Target sequence, electron transfer flavoprotein regulatory factor 1 from Sipha flava: MGAGRRDVIALYKTLLHMGRDYPQGYDFFRSRLKKAFQRNSDISDPEQIQSLVKRGEFVVKEIEALYMLKKYRTLKNRYSTEENPSKS

Starting binder, a 79-residue minibinder: MDEEEIFEKLKKAHEKRLKKLLEIIESSSSKESSGVDYILLQLVKLLLDIVKDLFDPEDKEEFFELDKKIFKALKKKIQ

A model of the two together, with the target as the first chain:
Amino acid sequence: MGAGRRDVIALYKTLLHMGRDYPQGYDFFRSRLKKAFQRNSDISDPEQIQSLVKRGEFVVKEIEALYMLKKYRTLKNRYSTEENPSKS
Amino acid sequence: MDEEEIFEKLKKAHEKRLKKLLEIIESSSSKESSGVDYILLQLVKLLLDIVKDLFDPEDKEEFFELDKKIFKALKKKIQ
Repeated sequence: MGAGRRDVIALYKTLLHMGRDYPQGYDFFRSRLKKAFQRNSDISDPEQIQSLVKRGEFVVKEIEALYMLKKYRTLKNRYSTEENPSKS
Repeated sequence: MDEEEIFEKLKKAHEKRLKKLLEIIESSSSKESSGVDYILLQLVKLLLDIVKDLFDPEDKEEFFELDKKIFKALKKKIQ
């Protein structure tokens, strides 16, 4: 019974952690996330919990991919804008 | 592999996962649709906000057309 709730809390905490890298601010990210999960914090049906966790984990992977895309885009921009750095 | 090739591979992987996300959302409409779908919509909206804030308009126009499709499909499910 409690195992499903534990999985939802773990998902929520994972998403919160990813918000720390959000460029517009952790407070904004956290506020949106908190409202989403608080509004439906009464979910107790095991099928609903499993569905939420599965789909939420998919979103986590997407957020990771977006951070990787940004990281790589930033590296590309750095090389493209360098005129001839006096690196030595 | 150069930076352009790596970026393109990451973009294609992103599109692949968005297609899977869309399939998952559309297949879930026959079940408990109010609470779980609401949370999922908010998570996808947050994803789209991340895209909007991480990338310049030029990148968004080129890379994220499927994201608009995802939002539209979610909005229909949650009406």

The site is a mostly helical surface where hydrophobic target residues such as F29, F58, L66 and L69 lie among charged ones, including R32, R55, E62 and R73. The binder meets it mainly with helices 1 and 2. All structures and binding effects here are computed, and none is measured.

Each trial alters the working design, the best so far, and swaps carry forward only where stated. Residues are the binder's unless marked as the target's.

## Trial 1

In helix 1, E3 lies against target Y72 and Y79, and K11 grazes target L69. Helix 3's D59 forms a salt bridge with target R73. In which direction do E3L, K11G and D59L push binding?

Prediction: Downward, with no reliable pose. Losing the salt bridge may hurt, as may putting flexible glycine in a helix.

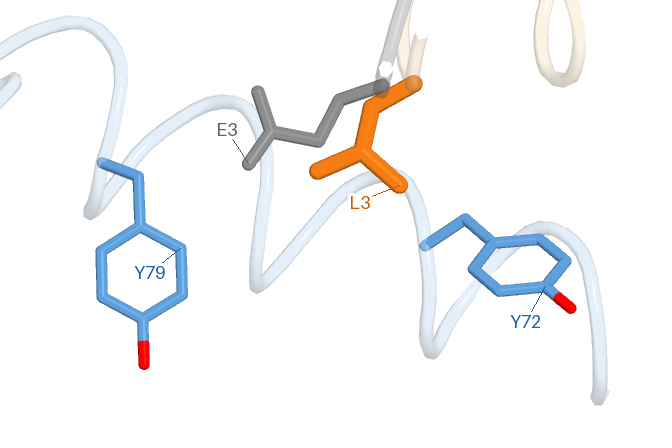
E3L beside target Y72 and Y79, with the old side chain gray, the new one orange and target residues blue. Here and below, any dashes link polar atoms that lie close in one sampled model; only those that persist from model to model count as bonds in the text.

## Trial 2

Along helix 2, L40 touches target R55, L43 target L15 and V59, and L46 target F29. L40Y, L43I and L46D: keep or toss?

Prediction: Toss; binding worsens greatly, and the placement is uncertain. A charged aspartate is probably a poor partner for target F29's nonpolar ring.

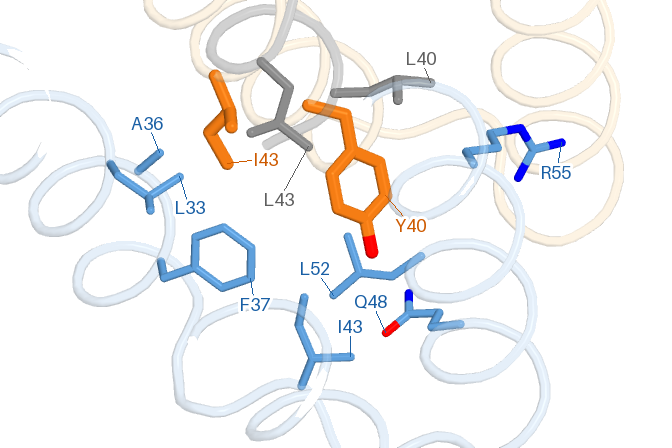
L40Y and L43I overlaid on the earlier pose, near target F37, L52 and R55.

## Trial 3

Helix 2's Y38 rests on target R39, L43 on target L15 and V59, and L47 on target E62, I63 and L66. With Y38F, L43E and L47R, does the binder hold on any differently?

Prediction: Yes, it loses much of its hold and has no dependable pose. Burying charges among hydrophobic side chains is the likely cost.

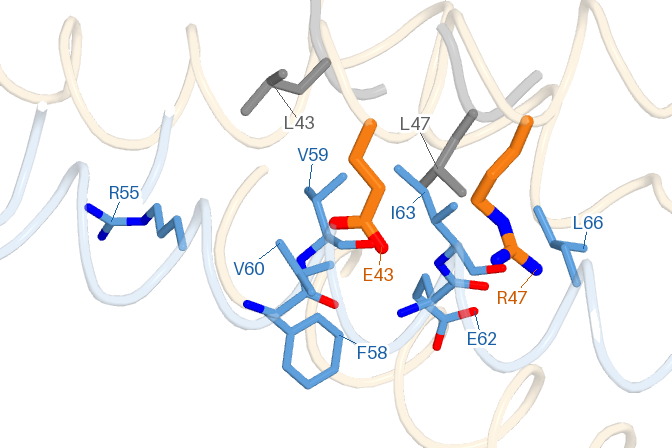
L43E and L47R overlaid on the earlier pose, near target V59, E62, I63 and L66.

## Trial 4

F7 in helix 1 contacts target L69 and R73, while L40 meets target R55. Which way do F7Y and L40F move binding?

Prediction: Upward, and both join the working design. Y7 adds target Y72 and K76, and F40 stays on target R55. Nearby, D37 gains a salt bridge to that arginine. Aromatic rings pack well along long basic side chains, which may favor either swap.

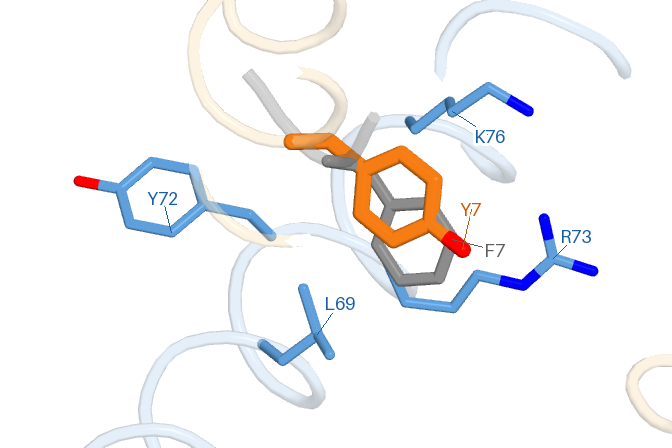
F7Y among target L69, Y72, R73 and K76.

## Trial 5

E3 now touches target L75 and Y79, helix 1's S27 has no steady partner, and helix 2's D49 pairs with target R32. Are E3Y, S27E and D49E worth keeping?

Prediction: Either way, binding is about the same, so the working design stands. Y3 adds target Y72 and K76, E27 stays free, and E49 loses the salt bridge. A gain and a loss may cancel.

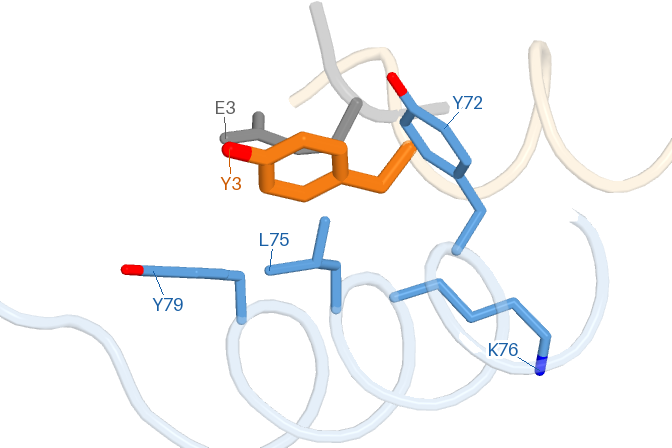
E3Y with target Y72, L75, K76 and Y79.

## Trial 6

Helix 1's R17 lies on target F58 and bridges to target E62. V36 in helix 2 touches target I43, Q48 and L52, and D59 pairs with target R73. Do R17A, V36A and D59E change the binder's hold?

Prediction: Yes, it weakens sharply, leaving no trustworthy pose. Alanine supplies neither R17's charge nor its reach, one plausible cause.

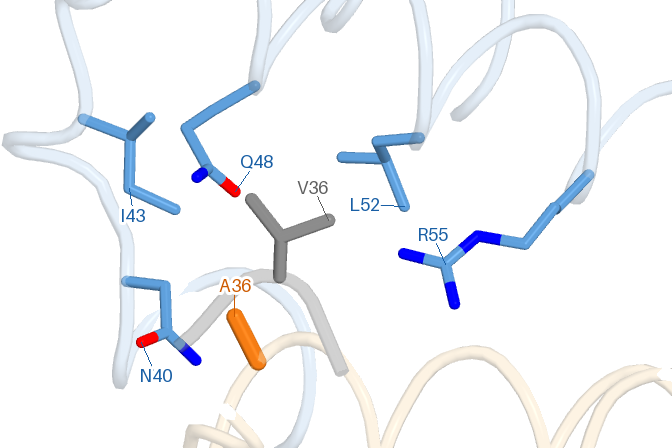
V36A overlaid on the earlier pose, near target I43, Q48 and L52.

## Trial 7

L18 in helix 1 brushes target E62, V36 meets target I43, Q48 and L52, and L47 meets target E62, I63 and L66. Where do L18H, V36Y and L47K send binding?

Prediction: Far downward, without a settled pose. Position 47 again receives a charge beside hydrophobic residues, though tyrosine could also crowd position 36.

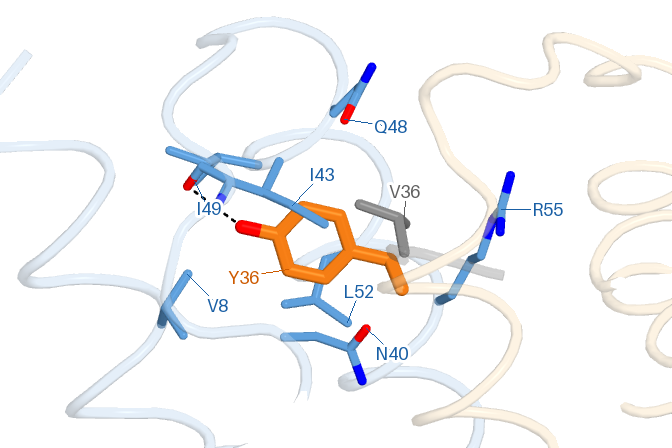
V36Y near target I43, Q48, L52 and R55.

## Trial 8

R17 engages target F58 and E62, loop residue E32 has no lasting contact, and helix 2's I39 sits against target F37, N40 and L52. R17A, E32N and I39L: keep or toss?

Prediction: Toss; binding falls steeply, and no credible pose emerges. R17A recurs from trial 6, raising suspicion, but the altered branching at 39 could matter too.

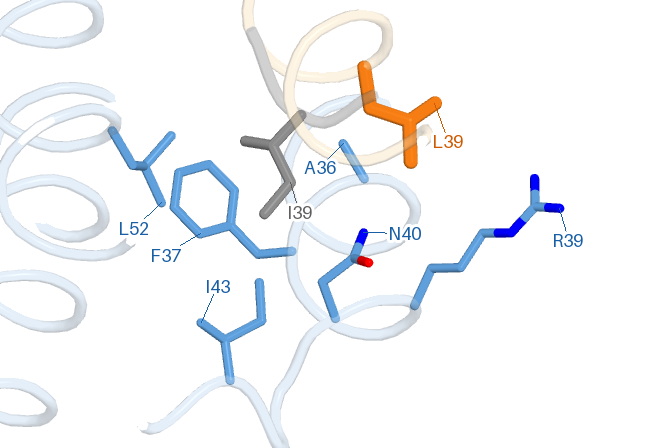
I39L overlaid on the earlier pose, near target F37, N40 and L52.

## Trial 9

D2, near the chain's start, has no steady contact. E3 touches target L75 and Y79, and V36 target I43, Q48 and L52. If we swap in D2S, E3Y and V36A, does the hold differ?

Prediction: Yes, it holds on better, and all three carry forward. S2 stays free, A36 retains only target Q48, and Y3 spreads over target Y72, L75, K76 and Y79. That broader packing may help, with D49 intact this time. V36A now looks an unlikely culprit in trial 6.

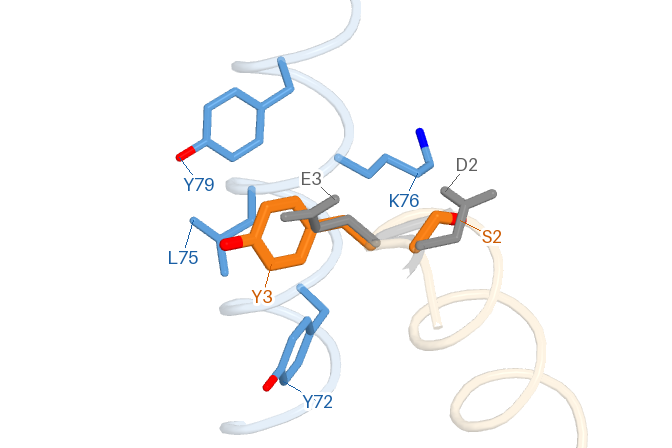
E3Y and D2S, with target Y72, L75, K76 and Y79.

## Trial 10

Helix 1's L21 rests on target F58. In the loops, S33 skims target Q48, and F55 covers target L69, K70 and R73. In which direction do L21V, S33G and F55L push binding?

Prediction: Downward. V21 keeps target F58, G33 loses touch, and L55 only grazes target R73. Elsewhere, the hydrogen bond from S28 to target R55 and the bridge from D49 to target R32 disappear. These scattered losses may add up.

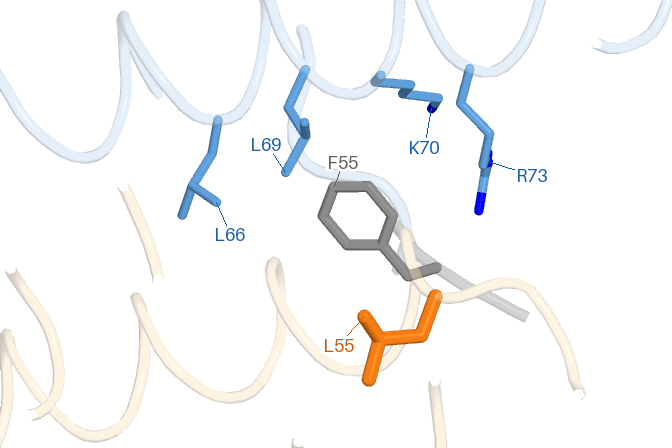
F55L near target L66, L69, K70 and R73.

## Trial 11

In helix 1, E4 touches target K76, and L10 nestles against target M68, L69 and Y72. Helix 2's D53 hydrogen-bonds to target Y22 and touches target Q24. Keep or toss E4N, L10V and D53E?

Prediction: Toss; binding worsens. N4 loses contact, V10 reaches only target L69, and E53 shifts to target P23, with a backbone hydrogen bond to target R73. Side-chain length seems to matter at 10, at 53, or both.

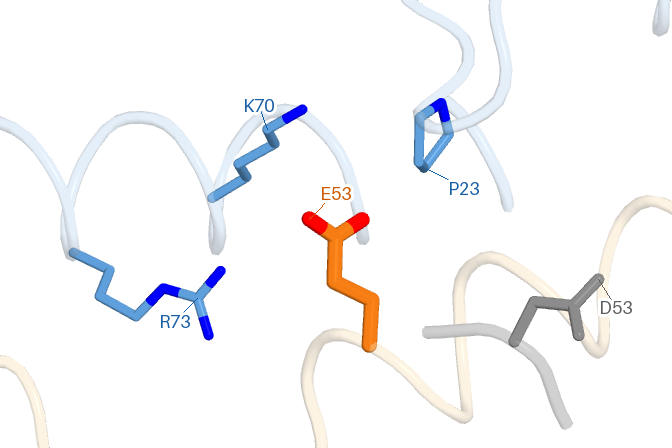
D53E with target P23, K70 and R73, the old binder overlaid on the new pose.

## Trial 12

L47 contacts target E62, I63 and L66, D49 pairs with target R32, and the binder's own E62, in helix 3, has no regular partner. Does the binder hold differently with L47P, D49E and E62M?

Prediction: Yes, far more weakly, and its position is unresolved. Proline in mid-helix breaks backbone hydrogen bonding and probably distorts helix 2.

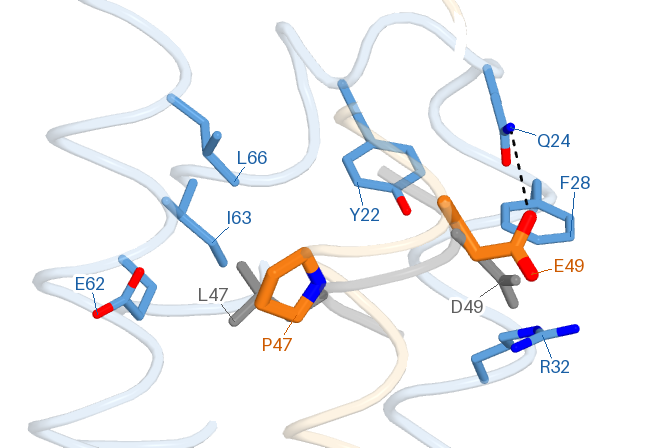
L47P and D49E near target Y22, R32, E62, I63 and L66.

## Trial 13

L10 meets target M68, L69 and Y72. R17 and L21 share target F58, and R17 also bridges to target E62. Which way do L10A, R17D and L21I move binding?

Prediction: Downward. A10 scarcely reaches target L69, I21 keeps target F58, and D17 puts a negative charge beside target E62. Repulsion and thinner packing are both plausible causes.

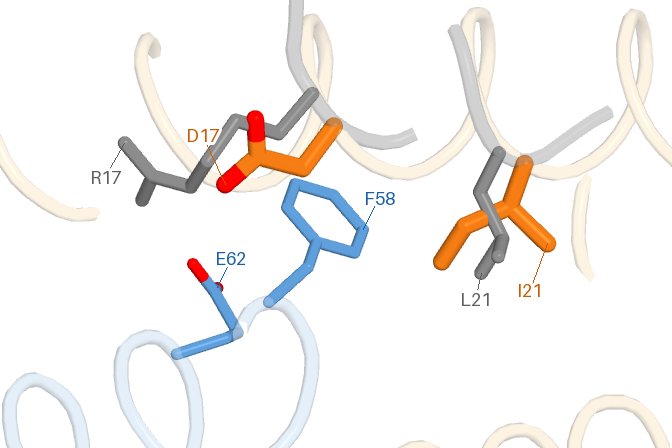
R17D and L21I with target F58 and E62, the old binder overlaid on the new pose.

## Trial 14

E4 touches target K76, A36 target Q48, and L47 target E62, I63 and L66. E4A, A36V and L47A: keep or toss?

Prediction: Toss; binding declines. A4 retains its contact and V36 adds target I43, S51 and L52, but A47 reaches only target I63. Lost bulk at 47 may outweigh the extra packing at 36.

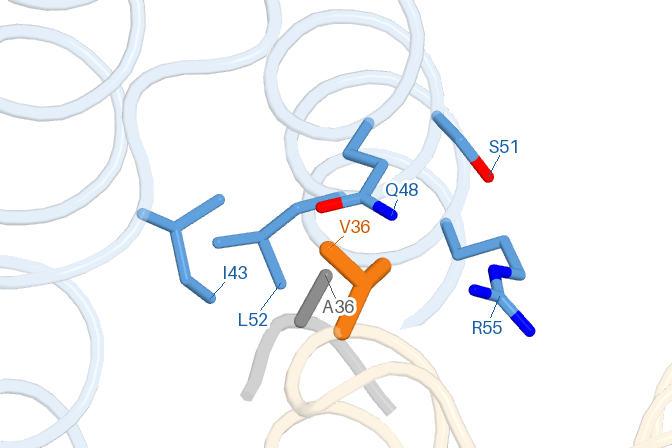
A36V among target I43, Q48, S51, L52 and R55.

## Trial 15

K11 brushes target L69, while L47 lies against target E62, I63 and L66. If we swap in K11Q and L47F, does the hold change?

Prediction: Not really; it is much as before, and neither swap is retained. Q11 settles on target L69, and F47 meets target E62 and L66. Another large hydrophobic residue seems acceptable at 47.

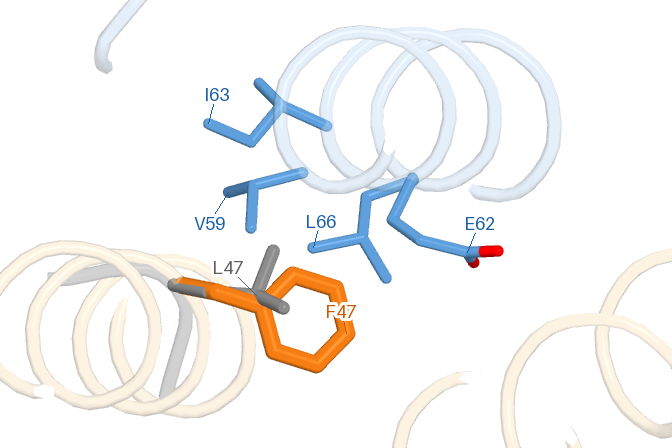
L47F beside target V59, E62, I63 and L66.

## Trial 16

Loop residue S28 hydrogen-bonds to target R55. G35, at the start of helix 2, skims target N40, I43 and Q48, and F55 covers target L69, K70 and R73. Where do S28E, G35P and F55M send binding?

Prediction: Upward, and all three enter the working design. E28 forms a salt bridge with target R55, P35 meets target R39 and D42, and M55 merely grazes target R73. The charge pair may help, as may proline stiffening the helix's first turn. F55's ring appears dispensable.

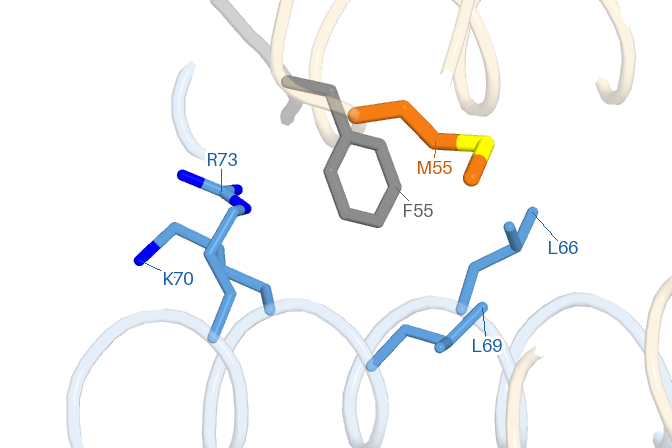
F55M near target L66, L69, K70 and R73.

## Trial 17

Helix 1's H14 hydrogen-bonds to target E62 and touches target L66 and L69. L47 now rests on target E62 alone, and helix 2's I50 on target Y22, F29, I63 and L66. Keep or toss H14F, L47N and I50V?

Prediction: Toss; binding drops heavily, with no convincing pose. Phenylalanine cannot make H14's hydrogen bond, and the other swaps remove hydrophobic bulk, so each may contribute.

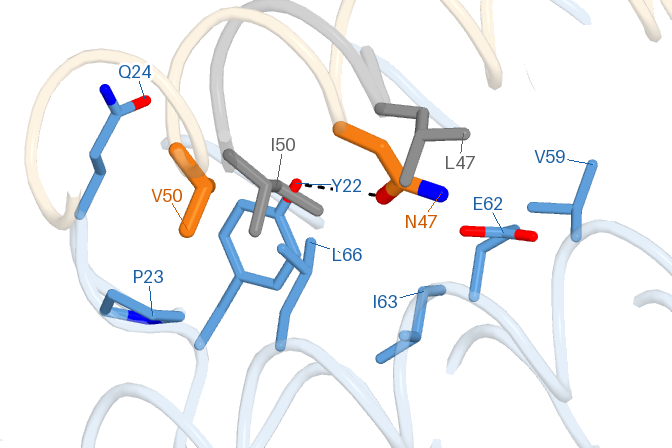
I50V and L47N near target Y22, E62, I63 and L66.

## Trial 18

Y38 hydrogen-bonds to target Q38 and leans on target R39, and L47 touches target E62. With Y38K and L47N, does the binder hold on any differently?

Prediction: Yes, it loses some hold. K38 trades its partners for target N40, and N47 makes only glancing contacts. Lysine may be unwelcome near target R39, and asparagine in hydrophobic surroundings. The milder decline suggests H14F or I50V added to trial 17's loss.

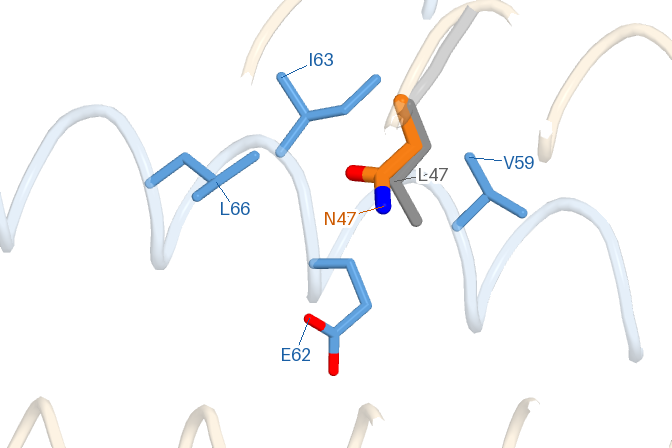
L47N near target V59, E62, I63 and L66.

## Trial 19

L10 contacts target M68, L69 and Y72, and I39 contacts target A36, F37, N40 and L52. In which direction do L10A and I39L push binding?

Prediction: Far downward. A10 keeps only target Y72, which Y3 loses, suggesting looser packing along helix 1. L39 keeps the same partners, so contacts do not explain any cost it carries.

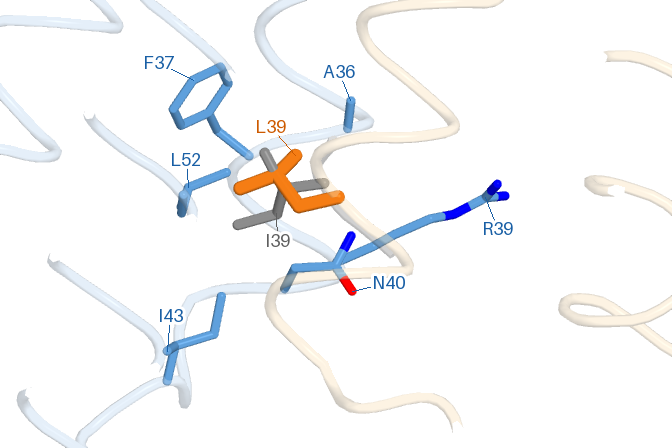
I39L among target A36, F37, N40 and L52.

## What the predictions favor

The best design comes from trial 16 and is predicted to bind far better than the start, with a confidently modelled interface. It carries D2S, E3Y, F7Y, S28E, G35P, V36A, L40F and F55M.

Final sequence: MSYEEIYEKLKKAHEKRLKKLLEIIESESSKESSPADYIFLQLVKLLLDIVKDLMDPEDKEEFFELDKKIFKALKKKIQ

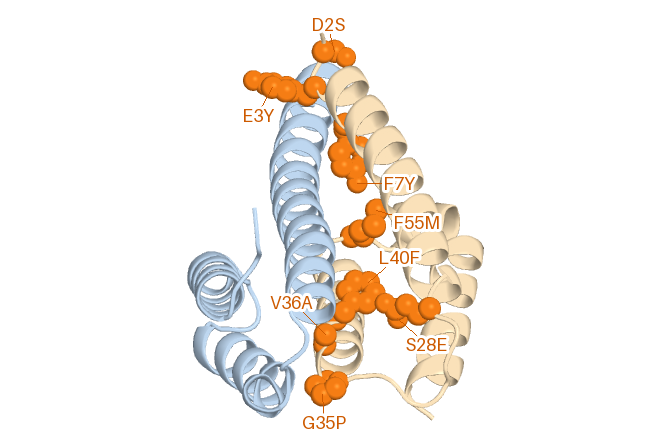
The final complex, with the target pale blue, the binder pale orange and side chains changed from the start as orange spheres.

Since swaps always come in groups, individual roles are inferred. The predictions favor a hydrophobic stripe on helix 2, with I39, L43, L46, I50 and L54 against target F37, V59, F29, I63 and L66, and leucine or phenylalanine at 47. Helix 1 does best with leucine at 10 and tyrosines at 3 and 7, packed around target Y72.

Around that core, the favored polar residues complement the target: H14 and R17 for target E62, E28 and D37 for target R55, D49 for target R32, and D53 for target Y22. F40 also packs against target R55, while proline and alanine fit at the start of helix 2.

The predictions argue against charges or a mid-helix proline in the hydrophobic stripe, small residues at 10 or 47, leucine at 39, and removing or reversing the positive charge at 17.